Client: My target is a transport-associated OB type 1 domain-containing protein from a Campylobacterota bacterium, possibly just one domain of it: MNLLKTQLKSITTQKDLKIMEVVFDNETLYMILLELPINLNINDSVTLGIKPLHIAISKNFHVDTSFLNQIKVSVIAIEVGELLTAIEGVVNGVILQSVITTKAYYRLGINIGDTVIMLLPASELFIV

My starting nanobody is: EVQLVESGGGLVQAGGSLRLSCVASGIILEDNNMAWYRQPPGNERDWVATIYKDATVYADSVKGRFTVSRDNAKNTLYLQMNSLEPEDTATYYCWDQQSDIWGQGTLVTVSS

Predicted starting complex, target first:
């Protein structure tokens, strides 16, 4: 389970849907949710979670995608399994883990020490 | 209870070296993500270096000058700082990601 310490920047509501903007490592992240926990105010500290299987990896920065949440990480650890490969990267001292298929791992050619982009779907972030 | 205690800070002239220590109790450091941060006077806390298992990653500003390591027998994290510059002046903190515990910090002052 990945944990990101953030600060609440804004909440925009349309009917039952909310878009929450938070600051993580001087960058804005976006999340989609239907219901807020009580007592959230602008600038509150908010810890977000995301499952490793929901984080995608790109070797190219600035690709045109619908992923608004793009985090540049330095790869510090790789554990290759038969079907799944865990890739751990460091951003501002925080380790984030992505789990991708081992086939995708070999296709991408990721090595320890590489810089990669972790893509975090706005719909897969949650408040802890 | 998890506790991290930094030491080894002090006054040093530009070009000098210092070795910081972070002694841990209540946890075993061996496989944890441990990191050094620093807070320059009047500024925000900046990441310096990370050690995770046997791998290390450094901020660009310290690459080639600083080395993070650990001694599992002493449950201690180290930061060797060489070729110090006045801009390295800061309070240095160690942090354990798993417990989210910080040390109290140790002040490093680099004079020109």
């Amino acid at each position: 389970m990945n944990l990101l310490k953030t600060q609440l920047k804004s909440i925009t509501t349309q009917k039952d849907l909310k878009i929450m903007e938070v600051v993580f490592d001087n960058e804005t992240l976006y999340m989609i949710l239907l219901e807020l926990p009580i007592n959230l105010n602008i600038n509150d500290s908010v810890t977000l979670g995301i499952k490793p299987l929901h984080i995608a990896i790109s070797k190219n920065f600035h690709v045109d995608t619908s992923f608004l949440n793009q985090i540049k990480v330095s790869v510090i650890a790789i554990e290759v399994g038969e079907l799944l490969t865990a890739i751990e990267g460091v951003v501002n001292g925080v380790i984030l883990q992505s789990v991708i298929t081992t086939k995708a791992y070999y296709r991408l050619g990721i090595n320890i020490g590489d810089t990669v982009i972790m893509l975090l779907p706005a719909s897969e972030l949650f408040i802890v | 209870e998890v506790q991290l205690v930094e030491s080894g800070g002090g006054l040093v002239q530009a070009g000098g070296s210092l070795r910081l220590s972070c002694v841990a109790s209540g946890i075993i450091l061996e496989d944890n993500n441990m990191a050094w941060y620093r807070q320059p006077p009047g500024n925000e806390r900046d990441w310096v270096a990370t050690i995770y298992k046997d791998a290390t990653v450094y901020a660009d500003s310290v690459k080639g000058r600083f080395t993070v390591s650990r001694d599992n027998a002493k449950n201690t994290l180290y930061l060797q700082m060489n070729s110090l510059e006045p801009e390295d002046t800061a309070t240095y903190y160690c942090w354990d990601q798993q417990s989210d515990i910080w040390g109290q910090g140790t002040l490093v002052t680099v004079s020109s």

Where do they meet?

Consultant: All the structures and outcomes here are computed predictions, untested by experiment. Numbering is sequential along each chain, not by an antibody scheme.

The target site is mostly strands, with a hydrophobic patch of Ile76, Ala77, Val90, Val94 and Ile95, the charged Lys5, Glu79 and Glu88, and a loop at Asn92 and Gly93. The binder's CDR2 covers much of the patch, CDR1 and CDR3 meet target Ile95, and framework Tyr37 and Trp47 lie against the loop.

Client: The first step changes Ala55 to Gly and Val57 to Ala, in CDR2. What happens?

Consultant: Predicted binding is much weaker than for the parent, meaning the best design so far. Both original residues rest on target Ile76, and with them trimmed the nanobody has no reliable placement. Lost hydrophobic contact is a plausible cause.

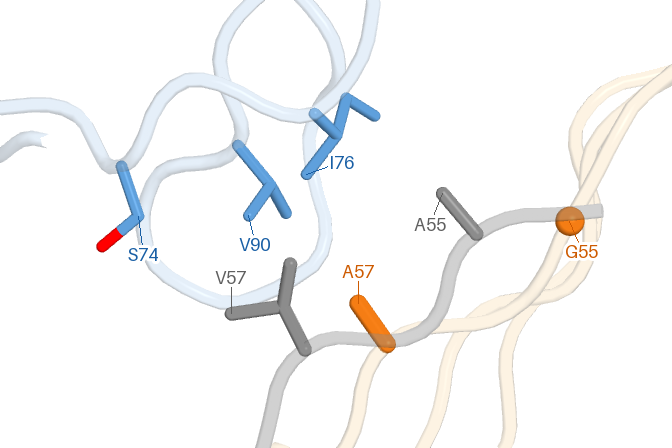
Ala55 to Gly and Val57 to Ala, with old side chains gray, new ones orange, and target Ser74, Ile76 and Val90 blue. Dashes in these pictures mark polar contacts in a single prediction; the discussion ignores those that don't recur across predictions.

Client: What about Asn33 to Gln in CDR1, with Thr50 to Met in CDR2?

Consultant: That is predicted to be very harmful. Asn33 hydrogen-bonds to the target's Gly93 backbone and touches its Ile95, while Thr50 sits on target Val90. No dependable binding mode remains, perhaps because the longer side chains do not fit.

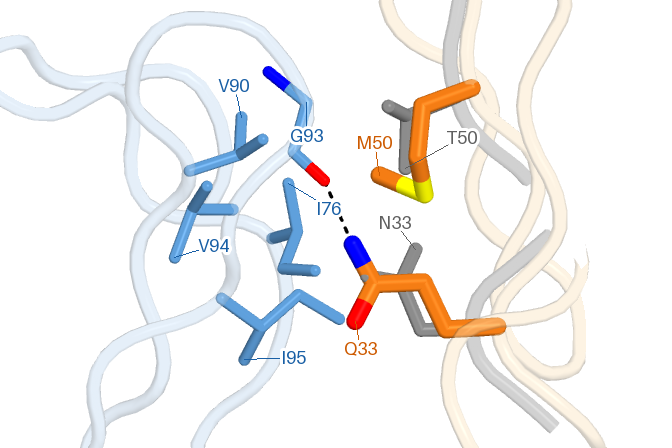
Asn33 to Gln and Thr50 to Met beside target Val90, Gly93 and Ile95.

Client: And Tyr52 to Ala, Thr56 to Trp and Val57 to Trp, all in CDR2?

Consultant: By the model, this variant is far less likely to bind, and its placement is uncertain. Tyr52 covers target Ile76, Ala77 and Ile95 and hydrogen-bonds to target Glu88, which alanine could hardly match. Thr56 has no steady contact, but tryptophan at 57 may crowd target Ile76.

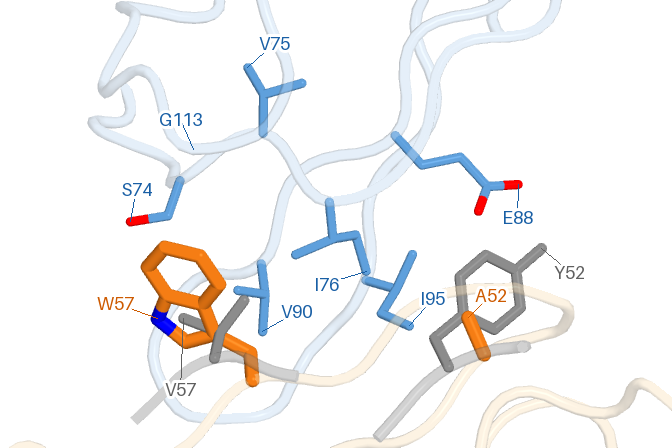
Tyr52 to Ala and Val57 to Trp with target Ile76, Glu88, Val90 and Ile95.

Client: Next come Asn32 to His in CDR1, Thr50 to Val, and Ser99 to Thr in CDR3.

Consultant: Together they are predicted to strengthen binding, and this becomes the parent. Valine replaces threonine's hydroxyl with a methyl, keeping target Val90 and adding target Gly93 and Ile95, although binder Asn33 loses its backbone hydrogen bond. Positions 32 and 99 make no steady contact before or after. A better hydrophobic match at 50 is the likeliest explanation, but it is not isolated.

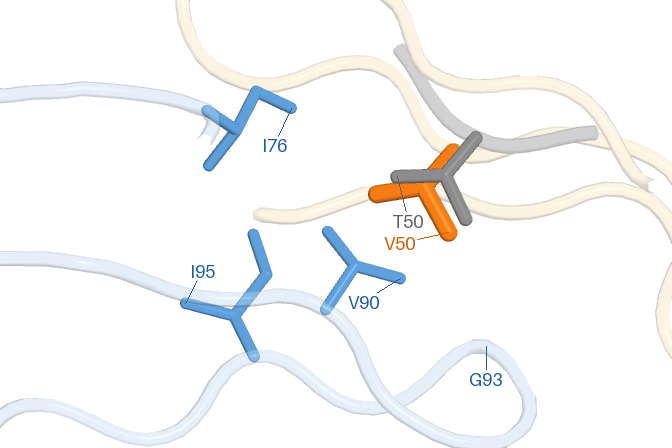
Thr50 to Val among target Ile76, Val90, Gly93 and Ile95.

Client: From there, how do Val50 to Leu and Tyr52 to Trp fare?

Consultant: Predicted binding is far weaker. Leucine touches the same residues as valine. Tryptophan keeps target Ile76 and Ile95 but loses Ala77, and hydrogen-bonds to target Glu88 where this parent's tyrosine reaches Glu79. Binder Trp47 also leaves target Val90. The extra bulk may disturb the fit, despite new polar contacts from binder Asn33 and Lys53.

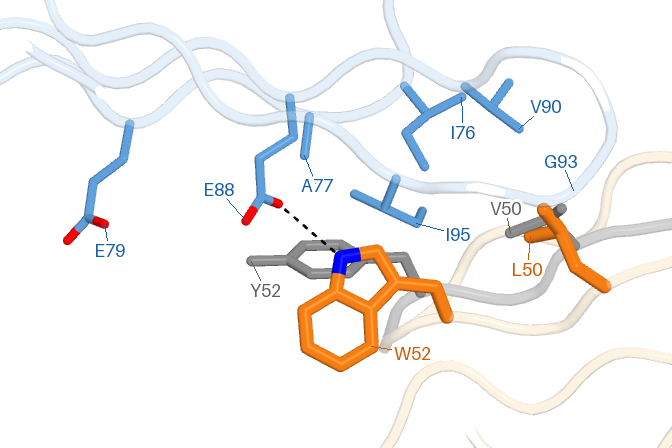
Val50 to Leu and Tyr52 to Trp near target Ile76, Ala77, Glu88 and Val90.

Client: Suppose Tyr52 to Lys comes with Trp95 to Gly and Gln97 to Tyr in CDR3?

Consultant: That is predicted to weaken binding greatly, leaving no trustworthy complex. In the parent, Trp95 and Gln97 both lie on target Val94, and Gln97 also touches target Ile95 and hydrogen-bonds to its backbone. Losing the rings at 52 and 95 probably uncovers much of the patch.

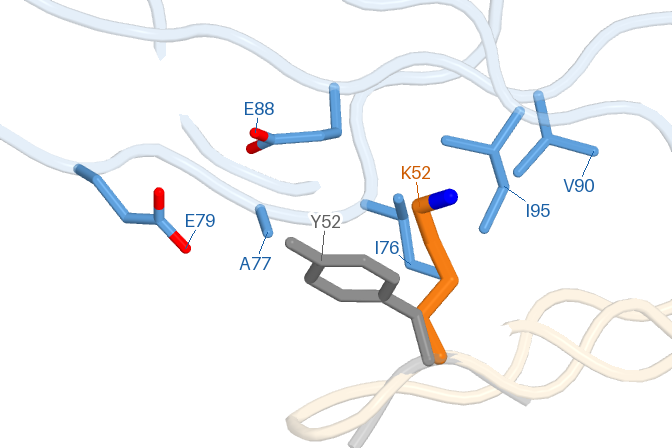
Tyr52 to Lys, overlaid on the parent's pose, with target Ile76, Glu79 and Glu88.

Client: What of Tyr52 to Phe, with Gln97 to Ile and Asp100 to Ile in CDR3?

Consultant: The set is predicted to be very harmful, with no settled pose. It removes the hydroxyl that bonds to target Glu79, the amide at 97, and Asp100's salt bridge to target Lys5. Hydrophobic surface alone seems a poor replacement for these polar groups.

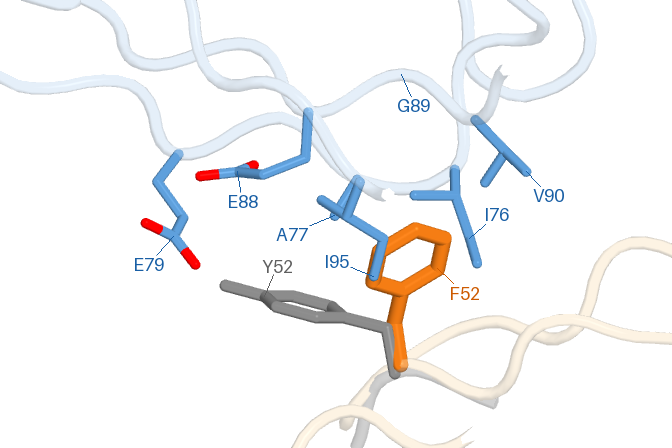
Tyr52 to Phe, placed on the parent's pose, near target Glu79, Glu88 and Ile95.

Client: And Ala55 to Tyr with Gln97 to Tyr?

Consultant: Binding is much less likely, by the model. Large rings replace a methyl on target Ile76 and a slender side chain along target Val94 and Ile95. They may crowd the interface, but there is no reliable structure to show it.

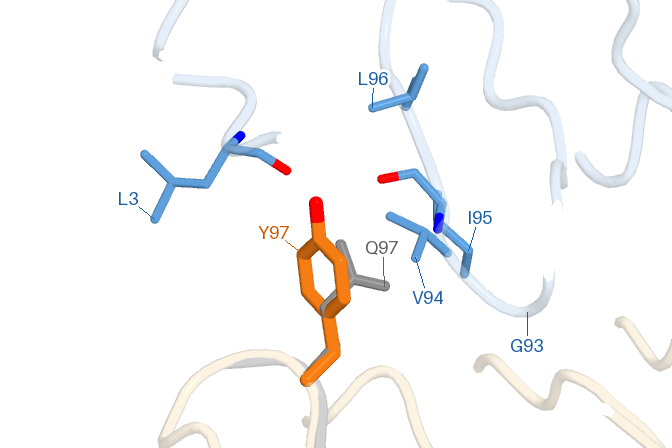
Gln97 to Tyr, superimposed on the parent's pose, beside target Val94 and Ile95.

Client: How about Tyr52 to His with Ala55 to Gly?

Consultant: This step is predicted to be helpful, and both substitutions carry forward. Histidine keeps target Ile76, Ala77 and Ile95 and hydrogen-bonds to target Glu88 instead of Glu79. Gly55 only grazes target Ile76. Binder Tyr37 shifts its hydrogen bond from the target's Asn92 backbone to Gly93, and binder Lys53 loses a salt bridge to target Glu79. A compact polar ring may suit this border between hydrophobic and acidic surface. Gly55 also appears in the first step, so the loss there may owe more to Ala57.

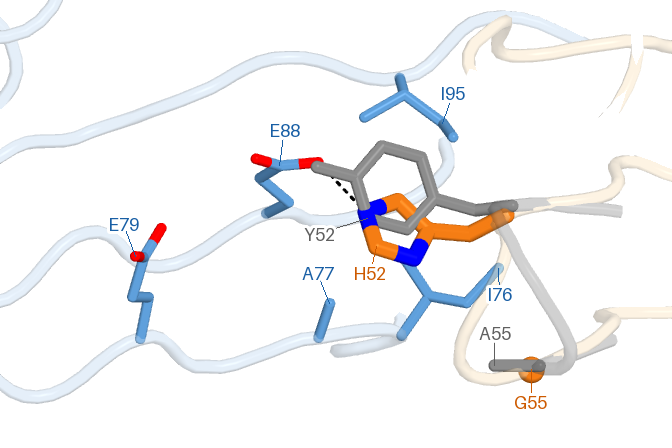
Tyr52 to His and Ala55 to Gly with target Ile76, Ala77, Glu88 and Ile95.

Client: Then Val50 to Ile and Val57 to Ala?

Consultant: Predicted binding is weaker, so the parent stays. Isoleucine trades target Gly93 for Val94. Alanine keeps target Val90 but no longer reaches Ile76, again suggesting that valine's branches are useful at 57.

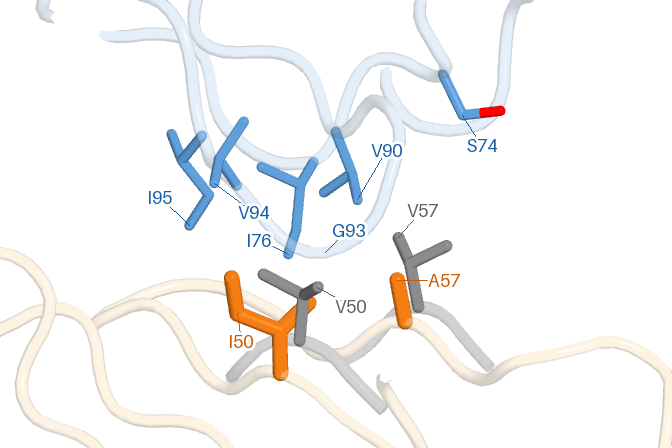
Val50 to Ile and Val57 to Ala against target Ile76, Val90 and Val94.

Client: What do Val50 to Leu and Gly55 to Ser do?

Consultant: They are predicted to weaken binding sharply. Leucine keeps valine's partners and serine, like glycine, hardly reaches target Ile76, so their own contacts do not explain it. Binder His52 loses target Ala77 and Tyr37 returns to target Asn92, which may reflect leucine nudging the interface.

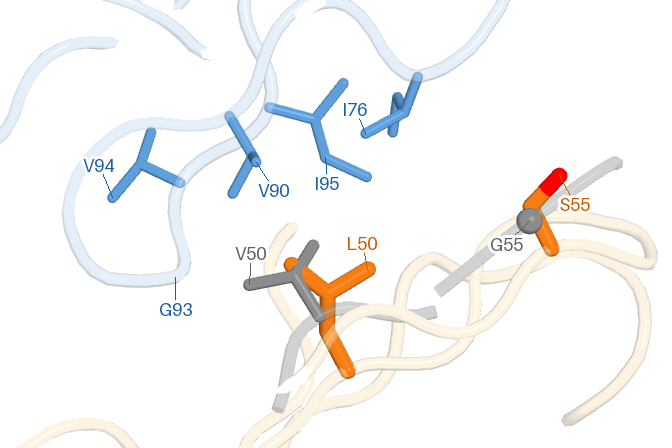
Val50 to Leu and Gly55 to Ser near target Ile76, Val90 and Ile95.

Client: And Asn33 to Arg with Thr56 to Met?

Consultant: Predicted binding is stronger, making this the new parent. Arginine keeps asparagine's contact with target Ile95, and its long, positive side chain adds a salt bridge to target Glu88. Binder Lys53 regains target Glu79 and Val50 reaches target Ile76, though His52 leaves target Ile76 and Ala77, and binder Gln97 leaves target Val94. Residue 56 only brushes target Ile76 either way, so charge pairing is the likelier cause, though the substitutions are not separated.

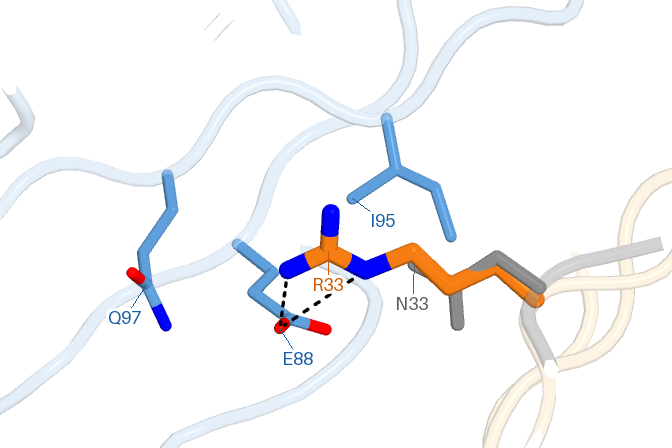
Asn33 to Arg with the target's Glu88, Ile95 and Gln97.

Client: What follows from Trp95 to Tyr and Gln97 to Thr?

Consultant: The model makes binding far less likely and finds no convincing arrangement. The smaller ring may cover target Val94 poorly, and threonine may be too short to bond to the target's Ile95 backbone.

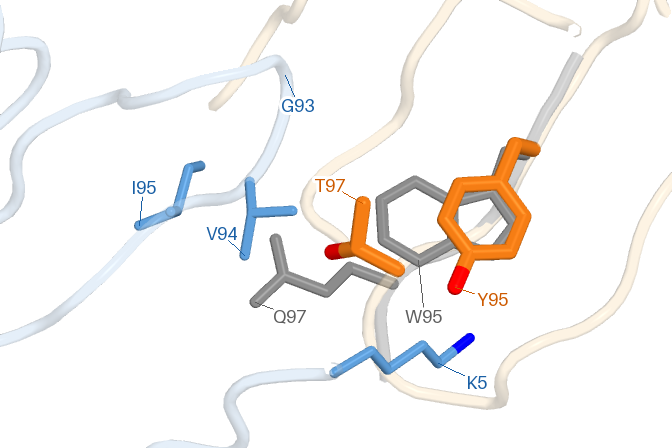
Trp95 to Tyr and Gln97 to Thr, overlaid on the parent's pose, by target Val94 and Ile95.

Client: How do Gly55 to Trp and Met56 to Leu compare with the parent?

Consultant: They are predicted to be very harmful. Tryptophan gains packing on target Ile76 and Ala77, while leucine makes no lasting contact. However, binder Tyr37, Val50 and His52 lose target Gly93, Ile76 and Ile95, respectively. The large ring seems to win its contacts at the expense of others.

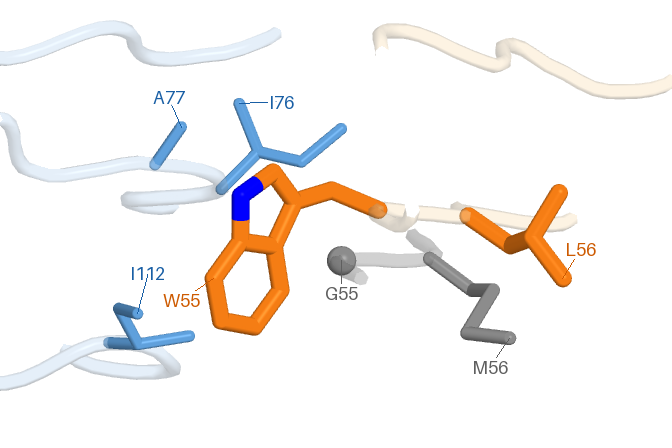
Gly55 to Trp and Met56 to Leu beside target Ile76, Ala77 and Ile112.

Client: Consider Val50 to Phe, Ile51 to Leu and Lys53 to Trp, all in CDR2.

Consultant: Predicted binding is much weaker, with no clear placement. Phenylalanine may overfill valine's space among target Ile76, Val90, Gly93 and Ile95, and tryptophan cannot form lysine's salt bridge to target Glu79. Ile51 scarcely meets the target.

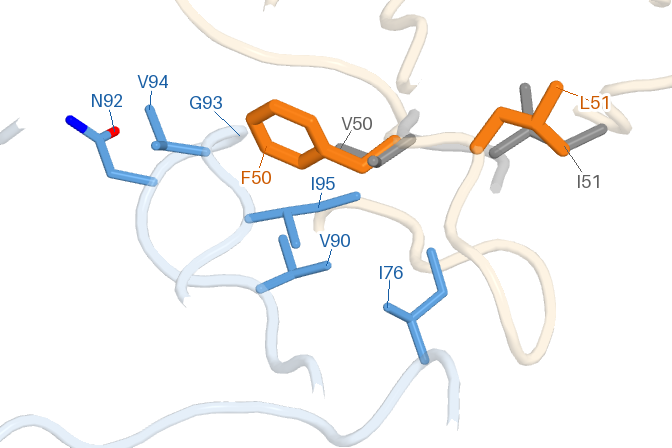
Val50 to Phe and Ile51 to Leu, set on the parent's pose, with target Ile76, Val90 and Ile95.

Client: And Val50 to Ile, His52 to Leu and Gln97 to Val?

Consultant: These are predicted to weaken binding greatly, and no credible complex emerges. Isoleucine adds bulk at 50, while the other two side chains cannot hydrogen-bond, probably costing the links to target Glu88 and the Ile95 backbone.

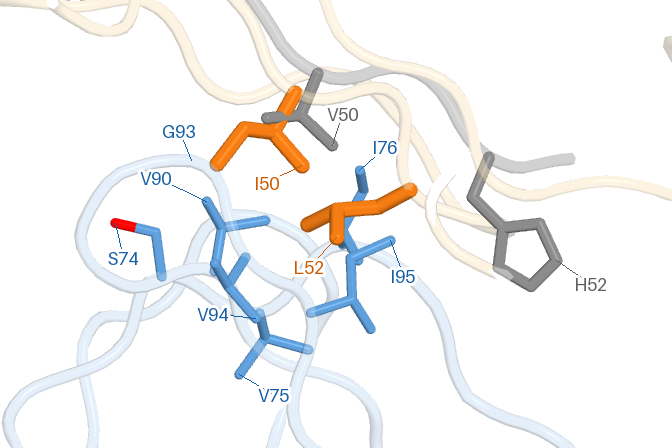
Val50 to Ile and His52 to Leu, laid over the parent's pose, near target Ile76, Val90 and Ile95.

Client: Which design is best overall?

Consultant: The one carrying His32, Arg33, Val50, His52, Gly55, Met56 and Thr99. Its predicted binding is far stronger than the starting nanobody's, and its interface is modelled with confidence. Its sequence is: EVQLVESGGGLVQAGGSLRLSCVASGIILEDHRMAWYRQPPGNERDWVAVIHKDGMVYADSVKGRFTVSRDNAKNTLYLQMNSLEPEDTATYYCWDQQTDIWGQGTLVTVSS

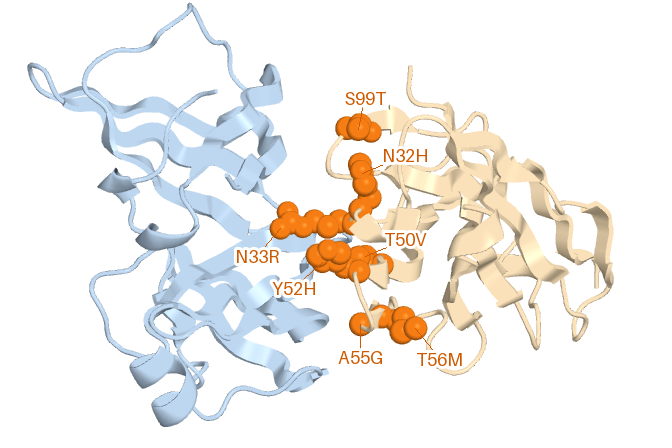
The whole final complex, target pale blue and binder pale orange, with side chains that differ from the start as orange spheres.

Client: So what does this target want from a binder?

Consultant: The predictions favor compact hydrophobic side chains on the patch: Val50 and Val57 over target Ile76 and Val90. Around them, they favor complementary polar groups, with Arg33 and His52 at target Glu88, Lys53 at target Glu79 and Asp100 at target Lys5. Binder Trp95 covers target Val94, binder Gln97 bonds to the target's Ile95 backbone, and framework Tyr37 and Trp47 hold the loop.

They disfavor anything larger than valine at 50, alanine or tryptophan at 57, large rings at 55, nonpolar side chains at 52, and replacing Gln97. Every step combines substitutions, so each of these preferences is an inference from the pattern.